# Substitutions in an antibody Fv against a ParB/Sulfiredoxin domain-containing protein

The target was a ParB/Sulfiredoxin domain-containing protein from Bacillota.

Target sequence: MRVQQVDIEEIIFIKKDYRKSMYESIKRIGLSFPIKVVIEDGKYYCQDGHKRLSAIMDMKEEEIYFKRRKINIIVMNNGNSRSNDCWRSKNMH

Starting Fv, numbered sequentially along each of VH and VL: VH: EVQLVQSGAEVKKPGSSVKVSCKASGYTFTDYYISWVRQAPGQGLEWMGVISPKYGTTNYAQKFQGRVTITADESTSTAYMELSSLRSEDTAVYYCARSPIRSANILEYWGQGTLVTVSS VL: NFMLTQPHSVSESPGKTVTISCTRSSGSIGDFYVQWYQQRPGSAPTTVIYEDSNRFSGVPDRFSGSIDSSSNSASLTISGLKTEDEADYYCQSDENIRDDIVFGGGTKLTVL

Folding the sequences together gives this model.
Amino acid sequence: MRVQQVDIEEIIFIKKDYRKSMYESIKRIGLSFPIKVVIEDGKYYCQDGHKRLSAIMDMKEEEIYFKRRKINIIVMNNGNSRSNDCWRSKNMH
Amino acid sequence: EVQLVQSGAEVKKPGSSVKVSCKASGYTFTDYYISWVRQAPGQGLEWMGVISPKYGTTNYAQKFQGRVTITADESTSTAYMELSSLRSEDTAVYYCARSPIRSANILEYWGQGTLVTVSS
Amino acid sequence: NFMLTQPHSVSESPGKTVTISCTRSSGSIGDFYVQWYQQRPGSAPTTVIYEDSNRFSGVPDRFSGSIDSSSNSASLTISGLKTEDEADYYCQSDENIRDDIVFGGGTKLTVL
């Protein structure tokens, strides 16, 4: 599995509140775990990690931002559990 | 001024789906989030999820992941919440609320609510 | 994975002061913003306090919010109680790790 990096400006996410301790930890040592995303139409949509992205985006005025804006990501499947193929056929027409 | 007007009450059978609309006015629709919260009869408030109408991105409560779909139509300034595989415990009043773009955690203005009854 | 615990009901006389508590079961209350909502019977909620202590637009200054780290709780204080303040009050905060929003169980305020 290849580790993938993208610029935070390419990730679409919901702005959330976060702890000051999270902000300071990310500022000091970066992300401990990748951000979970799905790809749709060539864009990265955050599935897990909105708080961490919010903290990094708020670092825009910090010198460290040039380092932190490069985000390690994991691309997820589109949340499909595979149980019911008939979902699609029931909604046809 | 700022208004969120929701669709009317619905009666549904178990196993079906419901789609509630929330039409926004009095502000620029794409400058804010729309959040969805429900309240079962005699019970408290329960957060379901949020959408960015500008980008279509969503964040769902863990409890509803896989059953809820929140969408937005920028051209009509309307958000939608669809809940599938309905059960009797999904009987509730469903509210939309506007959240500021700086934080989805804040619910500012609320719609009037939509009663969804799931009869067994 | 956490709870916001509120008293089930509180009551007080017009003109008096009431305080509604909201205790966080895990994580420090001071690390997470708290919002407060009012819901009059038969109505949608309305926003009273955001980010611990800021009054929302149109909310009278007799409503105030505060944080007490020693009890790990937030409080909504209503002074000069009026009969129109009779409502259910909900606190709200967020999960530590997950992105979920959590509401307290609600407090029914009766003004006698």
């Amino acid at each position: 599995m290849r580790v993938q990096q993208v610029d935070i400006e390419e990730i679409i996410f919901i702005k959330k509140d976060y702890r000051k301790s999270m902000y300071e930890s990310i500022k000091r040592i970066g992300l401990s775990f990748p951000i979970k995303v799905v790809i749709e139409d060539g864009k990265y949509y955050c599935q897990d990690g909105h708080k961490r992205l919010s903290a990094i985006m708020d670092m825009k005025e910090e010198e460290i931002y040039f380092k932190r804006r490069k985000i390690n990501i994991i691309v997820m499947n589109n949340g499909n559990s595979r149980s019911n193929d008939c979902w699609r056929s029931k909604n046809m027409h | 001024e700022v208004q969120l007007v929701q669709s009317g009450a619905e009666v549904k059978k178990p196993g079906s789906s419901v789609k509630v609309s929330c039409k926004a006015s009095g502000y620029t629709f794409t400058d804010y989030y729309i959040s969805w919260v429900r309240q079962a009869p005699g019970q408290g408030l329960e957060w379901m999820g949020v959408i960015s109408p500008k980008y279509g991105t969503t964040n769902y409560a863990q409890k509803f992941q896989g059953r809820v779909t929140i969408t937005a139509d920028e051209s009509t300034s309307t958000a939608y919440m669809e809940l599938s595989s309905l059960r009797s415990e999904d009987t509730a009043v469903y509210y939309c609320a506007r959240s500021p773009i700086r934080s989805a955690n804040i619910l500012e203005y609320w719609g009037q609510g939509t009663l969804v009854t799931v009869s067994s | 994975n956490f709870m916001l615990t509120q008293p089930h009901s509180v009551s007080e006389s017009p003109g008096k002061t009431v305080t509604i508590s909201c205790t966080r079961s895990s994580g420090s209350i001071g690390d997470f913003y708290v919002q407060w909502y009012q819901q009059r019977p038969g109505s949608a909620p309305t926003t009273v306090i955001y980010e611990d202590s800021n009054r929302f637009s149109g909310v009278p200054d007799r409503f105030s919010g505060s944080i007490d780290s020693s009890s790990n709780s937030a409080s909504l204080t209503i002074s000069g109680l009026k009969t129109e303040d009779e409502a259910d009050y909900y606190c709200q905060s967020d999960e530590n790790i997950r992105d979920d929003i959590v509401f307290g169980g609600g407090t029914k305020l009766t003004v006698l």

All structures and outcomes below were predicted by computation, and none was measured.

1. VL F32N replaced a CDR-L1 ring that rested against target R19. The variant was a better predicted binder and was carried forward. VL N32 only grazed target R19 and K51, but neighbouring VL D31 gained a salt bridge to R19, perhaps because the smaller side chain left room for it.

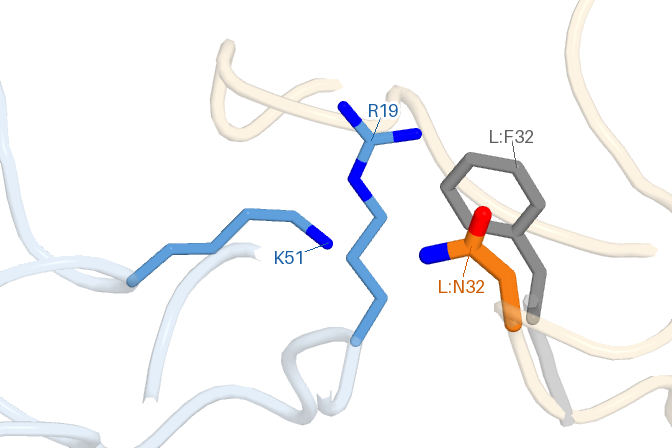
VL F32N beside target R19 and K51, with the old side chain gray, the new one orange and target residues blue. These views use one predicted model apiece and draw its polar contacts as dashes; the text counts only contacts that most of the models share.

2. VH S103M removed a CDR-H3 hydroxyl that hydrogen-bonded to target D17. The substitution was expected to help and was kept. Methionine lay against D17 in a shifted pose, where VH R102 formed a salt bridge with target D58 and VL D31 lost its bridge. The benefit may have come from this rearrangement more than from methionine itself.

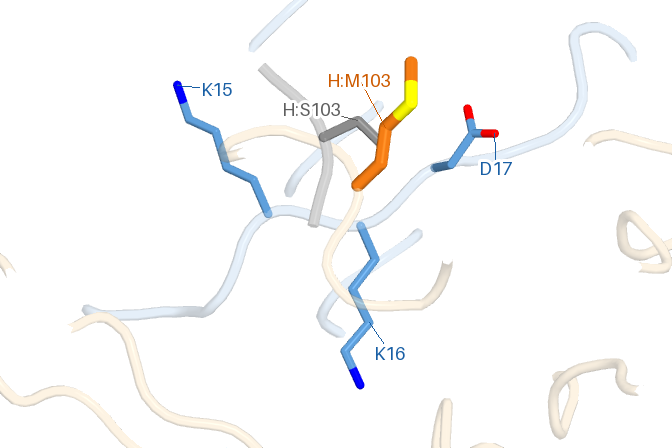
VH S103M with target K15, K16 and D17.

3. VL R98T shortened a CDR-L3 residue that contacted target D48. Predicted binding was essentially unchanged, and variant 2 remained the best design so far. Threonine only brushed D48 and nearby residues, suggesting that the arginine contact had contributed little.

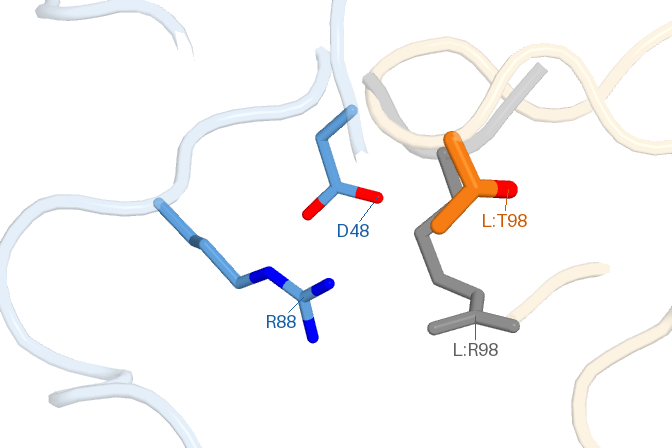
VL R98T with target D48 and R88, the old binder superposed on the new pose.

4. VH G56Y, VL D94Q and VL D99Y were combined. The glycine had no stable contact, whereas both CDR-L3 aspartates formed salt bridges with target K51, and VL D99 also hydrogen-bonded to the backbone of target G49, H50 and K51. This was a far poorer predicted binder. It could not be placed reliably on the target, so loss of the two carboxylates was only a plausible explanation.

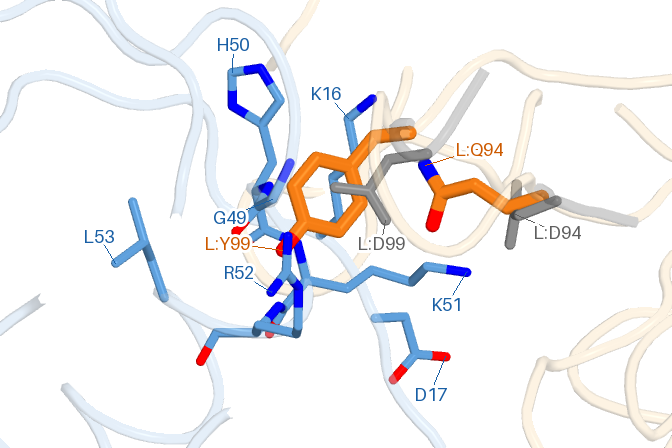
VL D99Y and VL D94Q overlaid on the earlier pose, near target K16 and G49 to L53.

5. VH N105Q lengthened a CDR-H3 amide that touched target K16 and D17 and hydrogen-bonded to the D17 backbone. The change was expected to hurt and was dropped. Glutamine preserved those contacts, but VH I106 lost target D17 and VL N32 lost a hydrogen bond to target K51. The extra methylene may have displaced its neighbours.

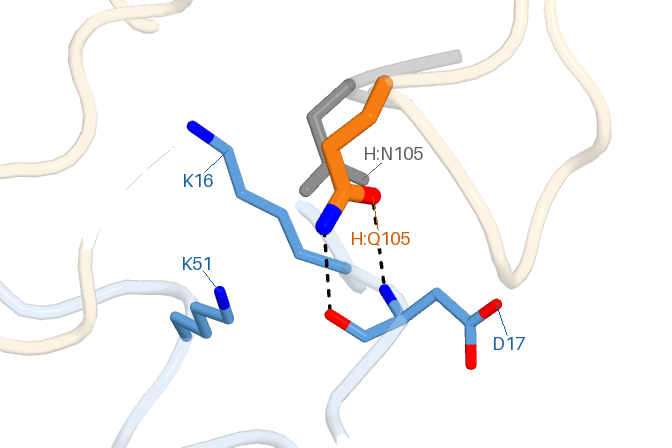
VH N105Q with target K16, D17 and K51.

6. VL D99E extended the aspartate that held the target backbone from G49 to K51. Although the charge was conserved, the variant was a much poorer predicted binder. The pose moved, and glutamate kept the bonds to the H50 and K51 backbone but lost the G49 bond and the K51 salt bridge. This site seemed to require the shorter reach of aspartate.

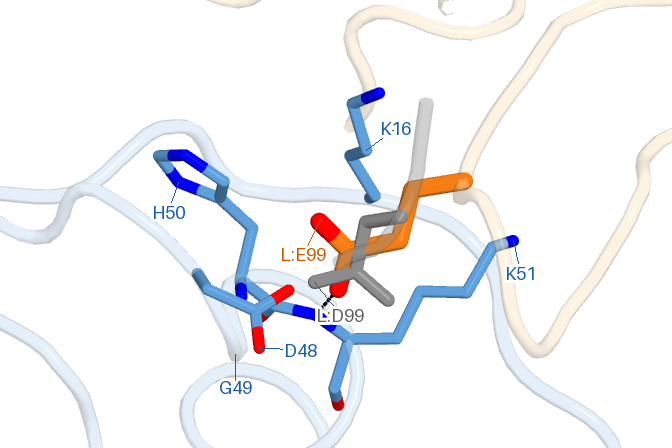
VL D99E with target K16 and D48 to K51.

7. VH G56Y, VH N59A and VH M103Y came next. The glycine lacked a steady partner, the asparagine hydrogen-bonded to target K16 and H50, and the methionine touched target D17. Together they were expected to hurt greatly. In an altered pose, VH Y56 found no lasting contact, VH Y103 lay against K16 and D17, and VH A59 made neither hydrogen bond. That loss was a likely cost, though it was not tested alone.

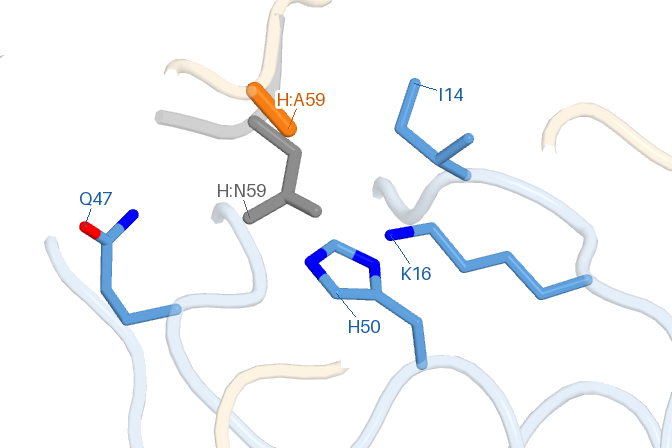
VH N59A with target I14, K16, Q47 and H50.

8. VL Y33D replaced a CDR-L1 ring lying across target D17, Y18 and R19. A far poorer predicted binder resulted. The packing disappeared, the pose shifted and the new carboxylate sat near D17, probably adding charge repulsion to the cost of the lost surface.

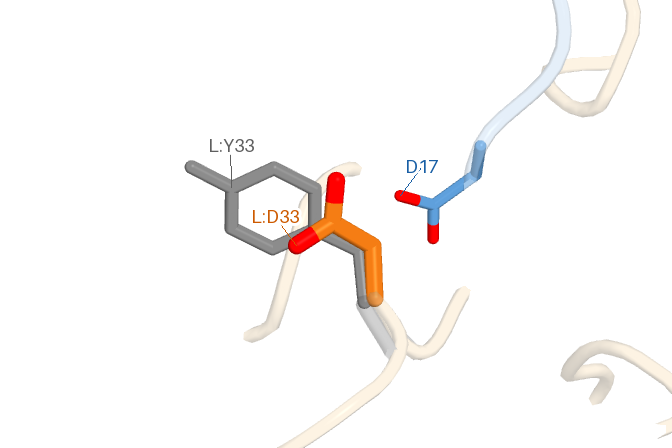
VL Y33D with target D17, the old binder superposed on the new pose.

9. VH T57V, VH N105D and VL N32D were made together. The CDR-H2 threonine touched target I12 and I14, VH N105 bonded to the target D17 backbone, and VL N32 bonded to target R19 and K51. The combination was expected to hurt, leaving variant 2 in place. Valine contacted target I12, F13 and Y45, while VH D105 and VL D32 formed salt bridges with target K16 and K51, respectively. These gains apparently failed to offset losses that included the D17 backbone bond.

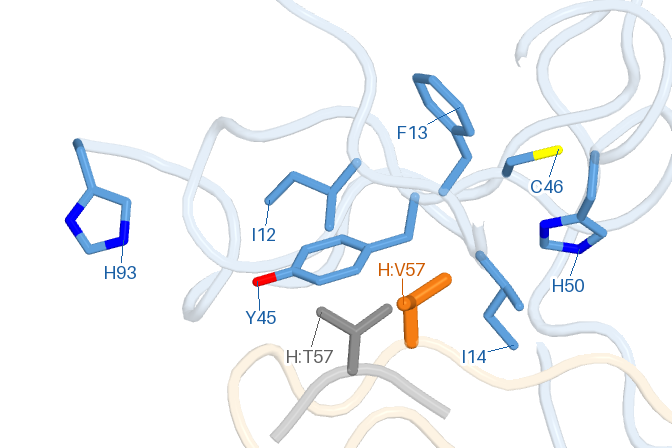
VH T57V with target I12, F13, I14 and Y45.

10. VH A104W, VH N105D and VL D99R altered three residues that bonded to the target backbone, at K15, D17 and G49 to K51, respectively. The variant was a much poorer predicted binder. No dependable pose emerged to explain this, although a long, positive arginine would plausibly fit badly where even glutamate had been unfavorable.

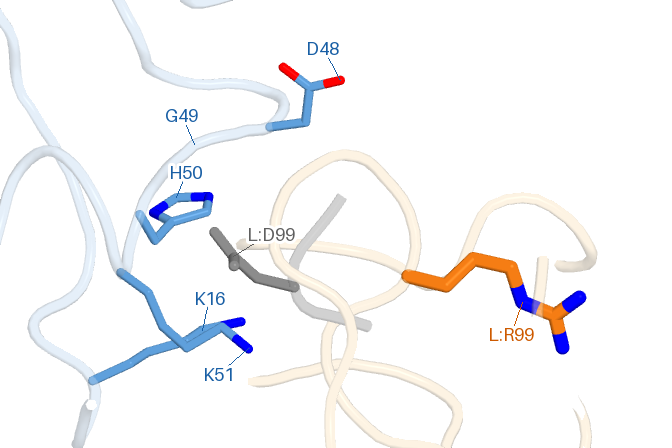
VL D99R overlaid on the earlier pose, near target K16 and D48 to K51.

11. VH T57V was combined with VH I101K and VH M103S. The threonine contacted target I12 and I14, the isoleucine skimmed target K15, and the methionine rested on target D17. This set was expected to help and became the best design so far. In a shifted pose, valine spanned target I12, F13, I14 and Y45, serine hydrogen-bonded to both the side chain and backbone of D17, and lysine stayed peripheral. Broader hydrophobic packing and the serine bonds could both have contributed.

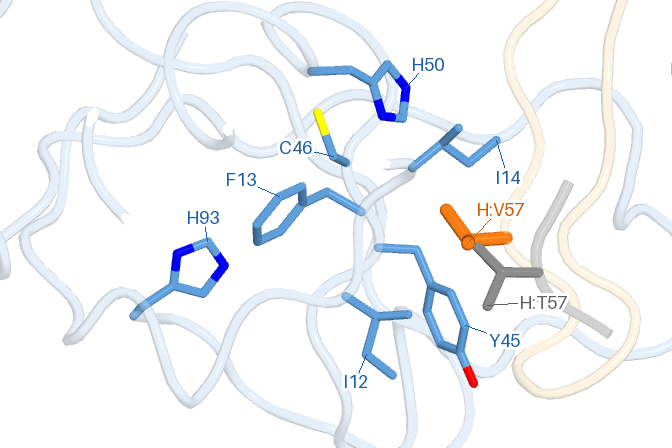
VH T57V among target I12, F13, I14 and Y45.

12. VL N32F, VL Y33S and VL I97Y were applied to variant 11. The asparagine scarcely reached target R19 and K51, the tyrosine touched target D17, and the isoleucine touched target M22. The result was a poorer predicted binder. VL F32 covered target D17 to R19, VL S33 bonded to D17 and VL Y97 bonded to R19, but VH S103 lost its backbone bond. The new contacts may have come at the expense of CDR-H3.

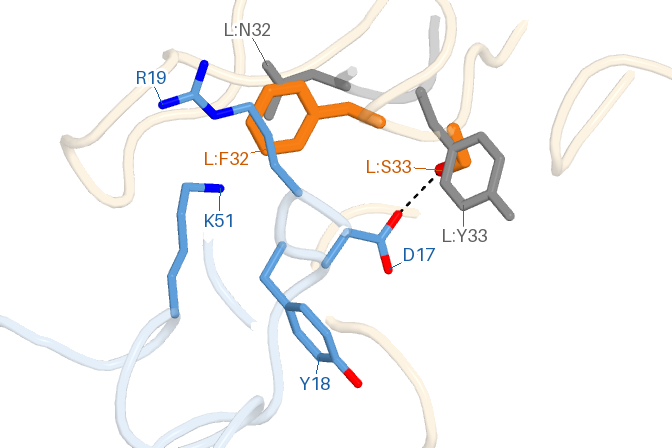
VL N32F and VL Y33S with target D17, Y18, R19 and K51.

13. VH V57T, VL Y33L and VL I101L changed the valine on target I12 to I14 and Y45, the ring on target D17, and a residue at the edge of target K16. They were expected to hurt substantially. Threonine lost target F13, both leucines made only marginal contact, and VH S103 again lost its backbone bond. Reduced packing at two sites was a possible cause.

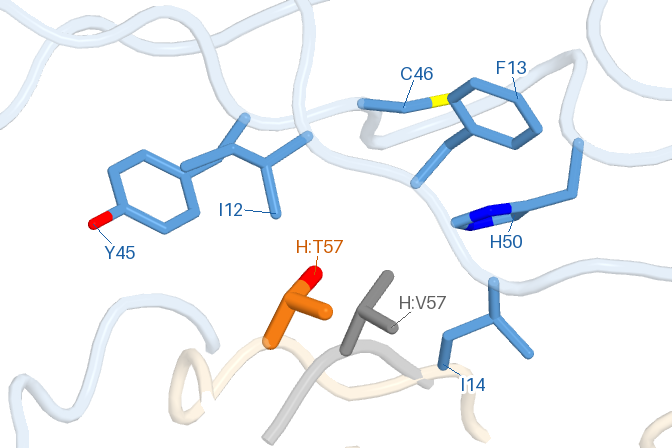
VH V57T with target I12, F13, I14 and Y45.

14. VH Y55F, VH S103M and VL Y33L replaced a tyrosine on target I12 and two residues contacting target D17. The variant was a poorer predicted binder than the best design so far. The pose changed, VH F55 had no stable contact, and VH V57 left target F13. Methionine and leucine both touched D17, but the serine hydrogen bonds were gone. Since VH S103M had been favorable earlier, either its effect depended on context or the other substitutions outweighed it.

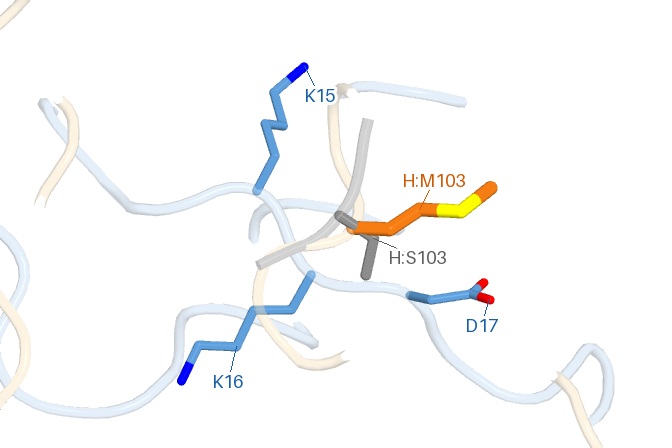
VH S103M beside target K15, K16 and D17.

15. VH N105K replaced an asparagine that now only lightly touched target K16, D17 and K51. It was expected to hurt severely. Lysine formed a salt bridge with D17 but also approached the positive K51, and VL D99 lost its packing against K16. Repulsion and added length probably outweighed the new ion pair.

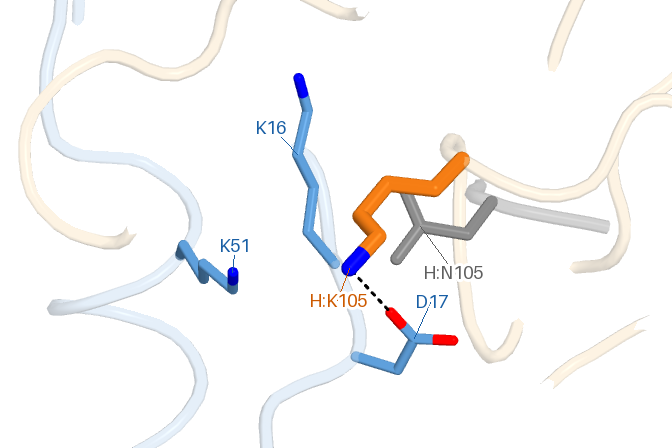
VH N105K with target K16, D17 and K51.

Variant 11 was the best overall and a far better predicted binder than the start, with moderate confidence in its modelled interface. It carried VH T57V, VH I101K and VL F32N, with VH position 103 returned to serine.

Final sequence: VH: EVQLVQSGAEVKKPGSSVKVSCKASGYTFTDYYISWVRQAPGQGLEWMGVISPKYGVTNYAQKFQGRVTITADESTSTAYMELSSLRSEDTAVYYCARSPKRSANILEYWGQGTLVTVSS VL: NFMLTQPHSVSESPGKTVTISCTRSSGSIGDNYVQWYQQRPGSAPTTVIYEDSNRFSGVPDRFSGSIDSSSNSASLTISGLKTEDEADYYCQSDENIRDDIVFGGGTKLTVL

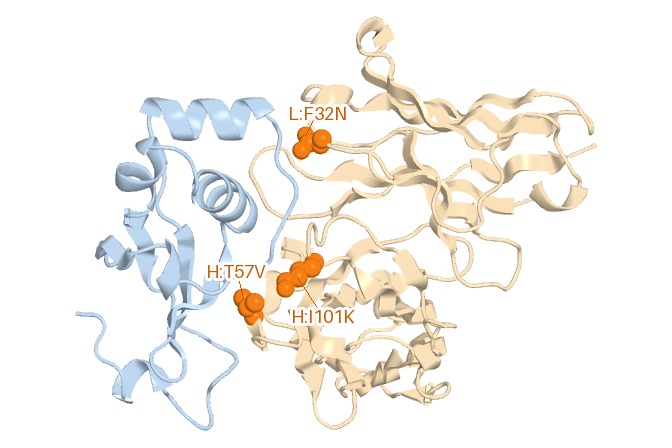
The final complex, with the target pale blue, the binder pale orange and side chains differing from the start as orange spheres.

Against this target, the predictions favored aspartate at VL 99 to hold the target backbone from G49 to K51, asparagine over longer or charged residues at VH 105, tyrosine at VL 33, and asparagine over phenylalanine at VL 32. Evidence from combined substitutions was less direct. It supported valine at VH 57 on the hydrophobic patch around target I14, with serine at VH 103 bonding to target D17 in that setting. It also supported keeping VH N59 against target K16 and H50, VH A104 against target K15, and VL D94 paired with target K51. The predictions disfavored lengthening VL D99, placing an acid at VL 33, and adding salt bridges at the expense of existing close contacts.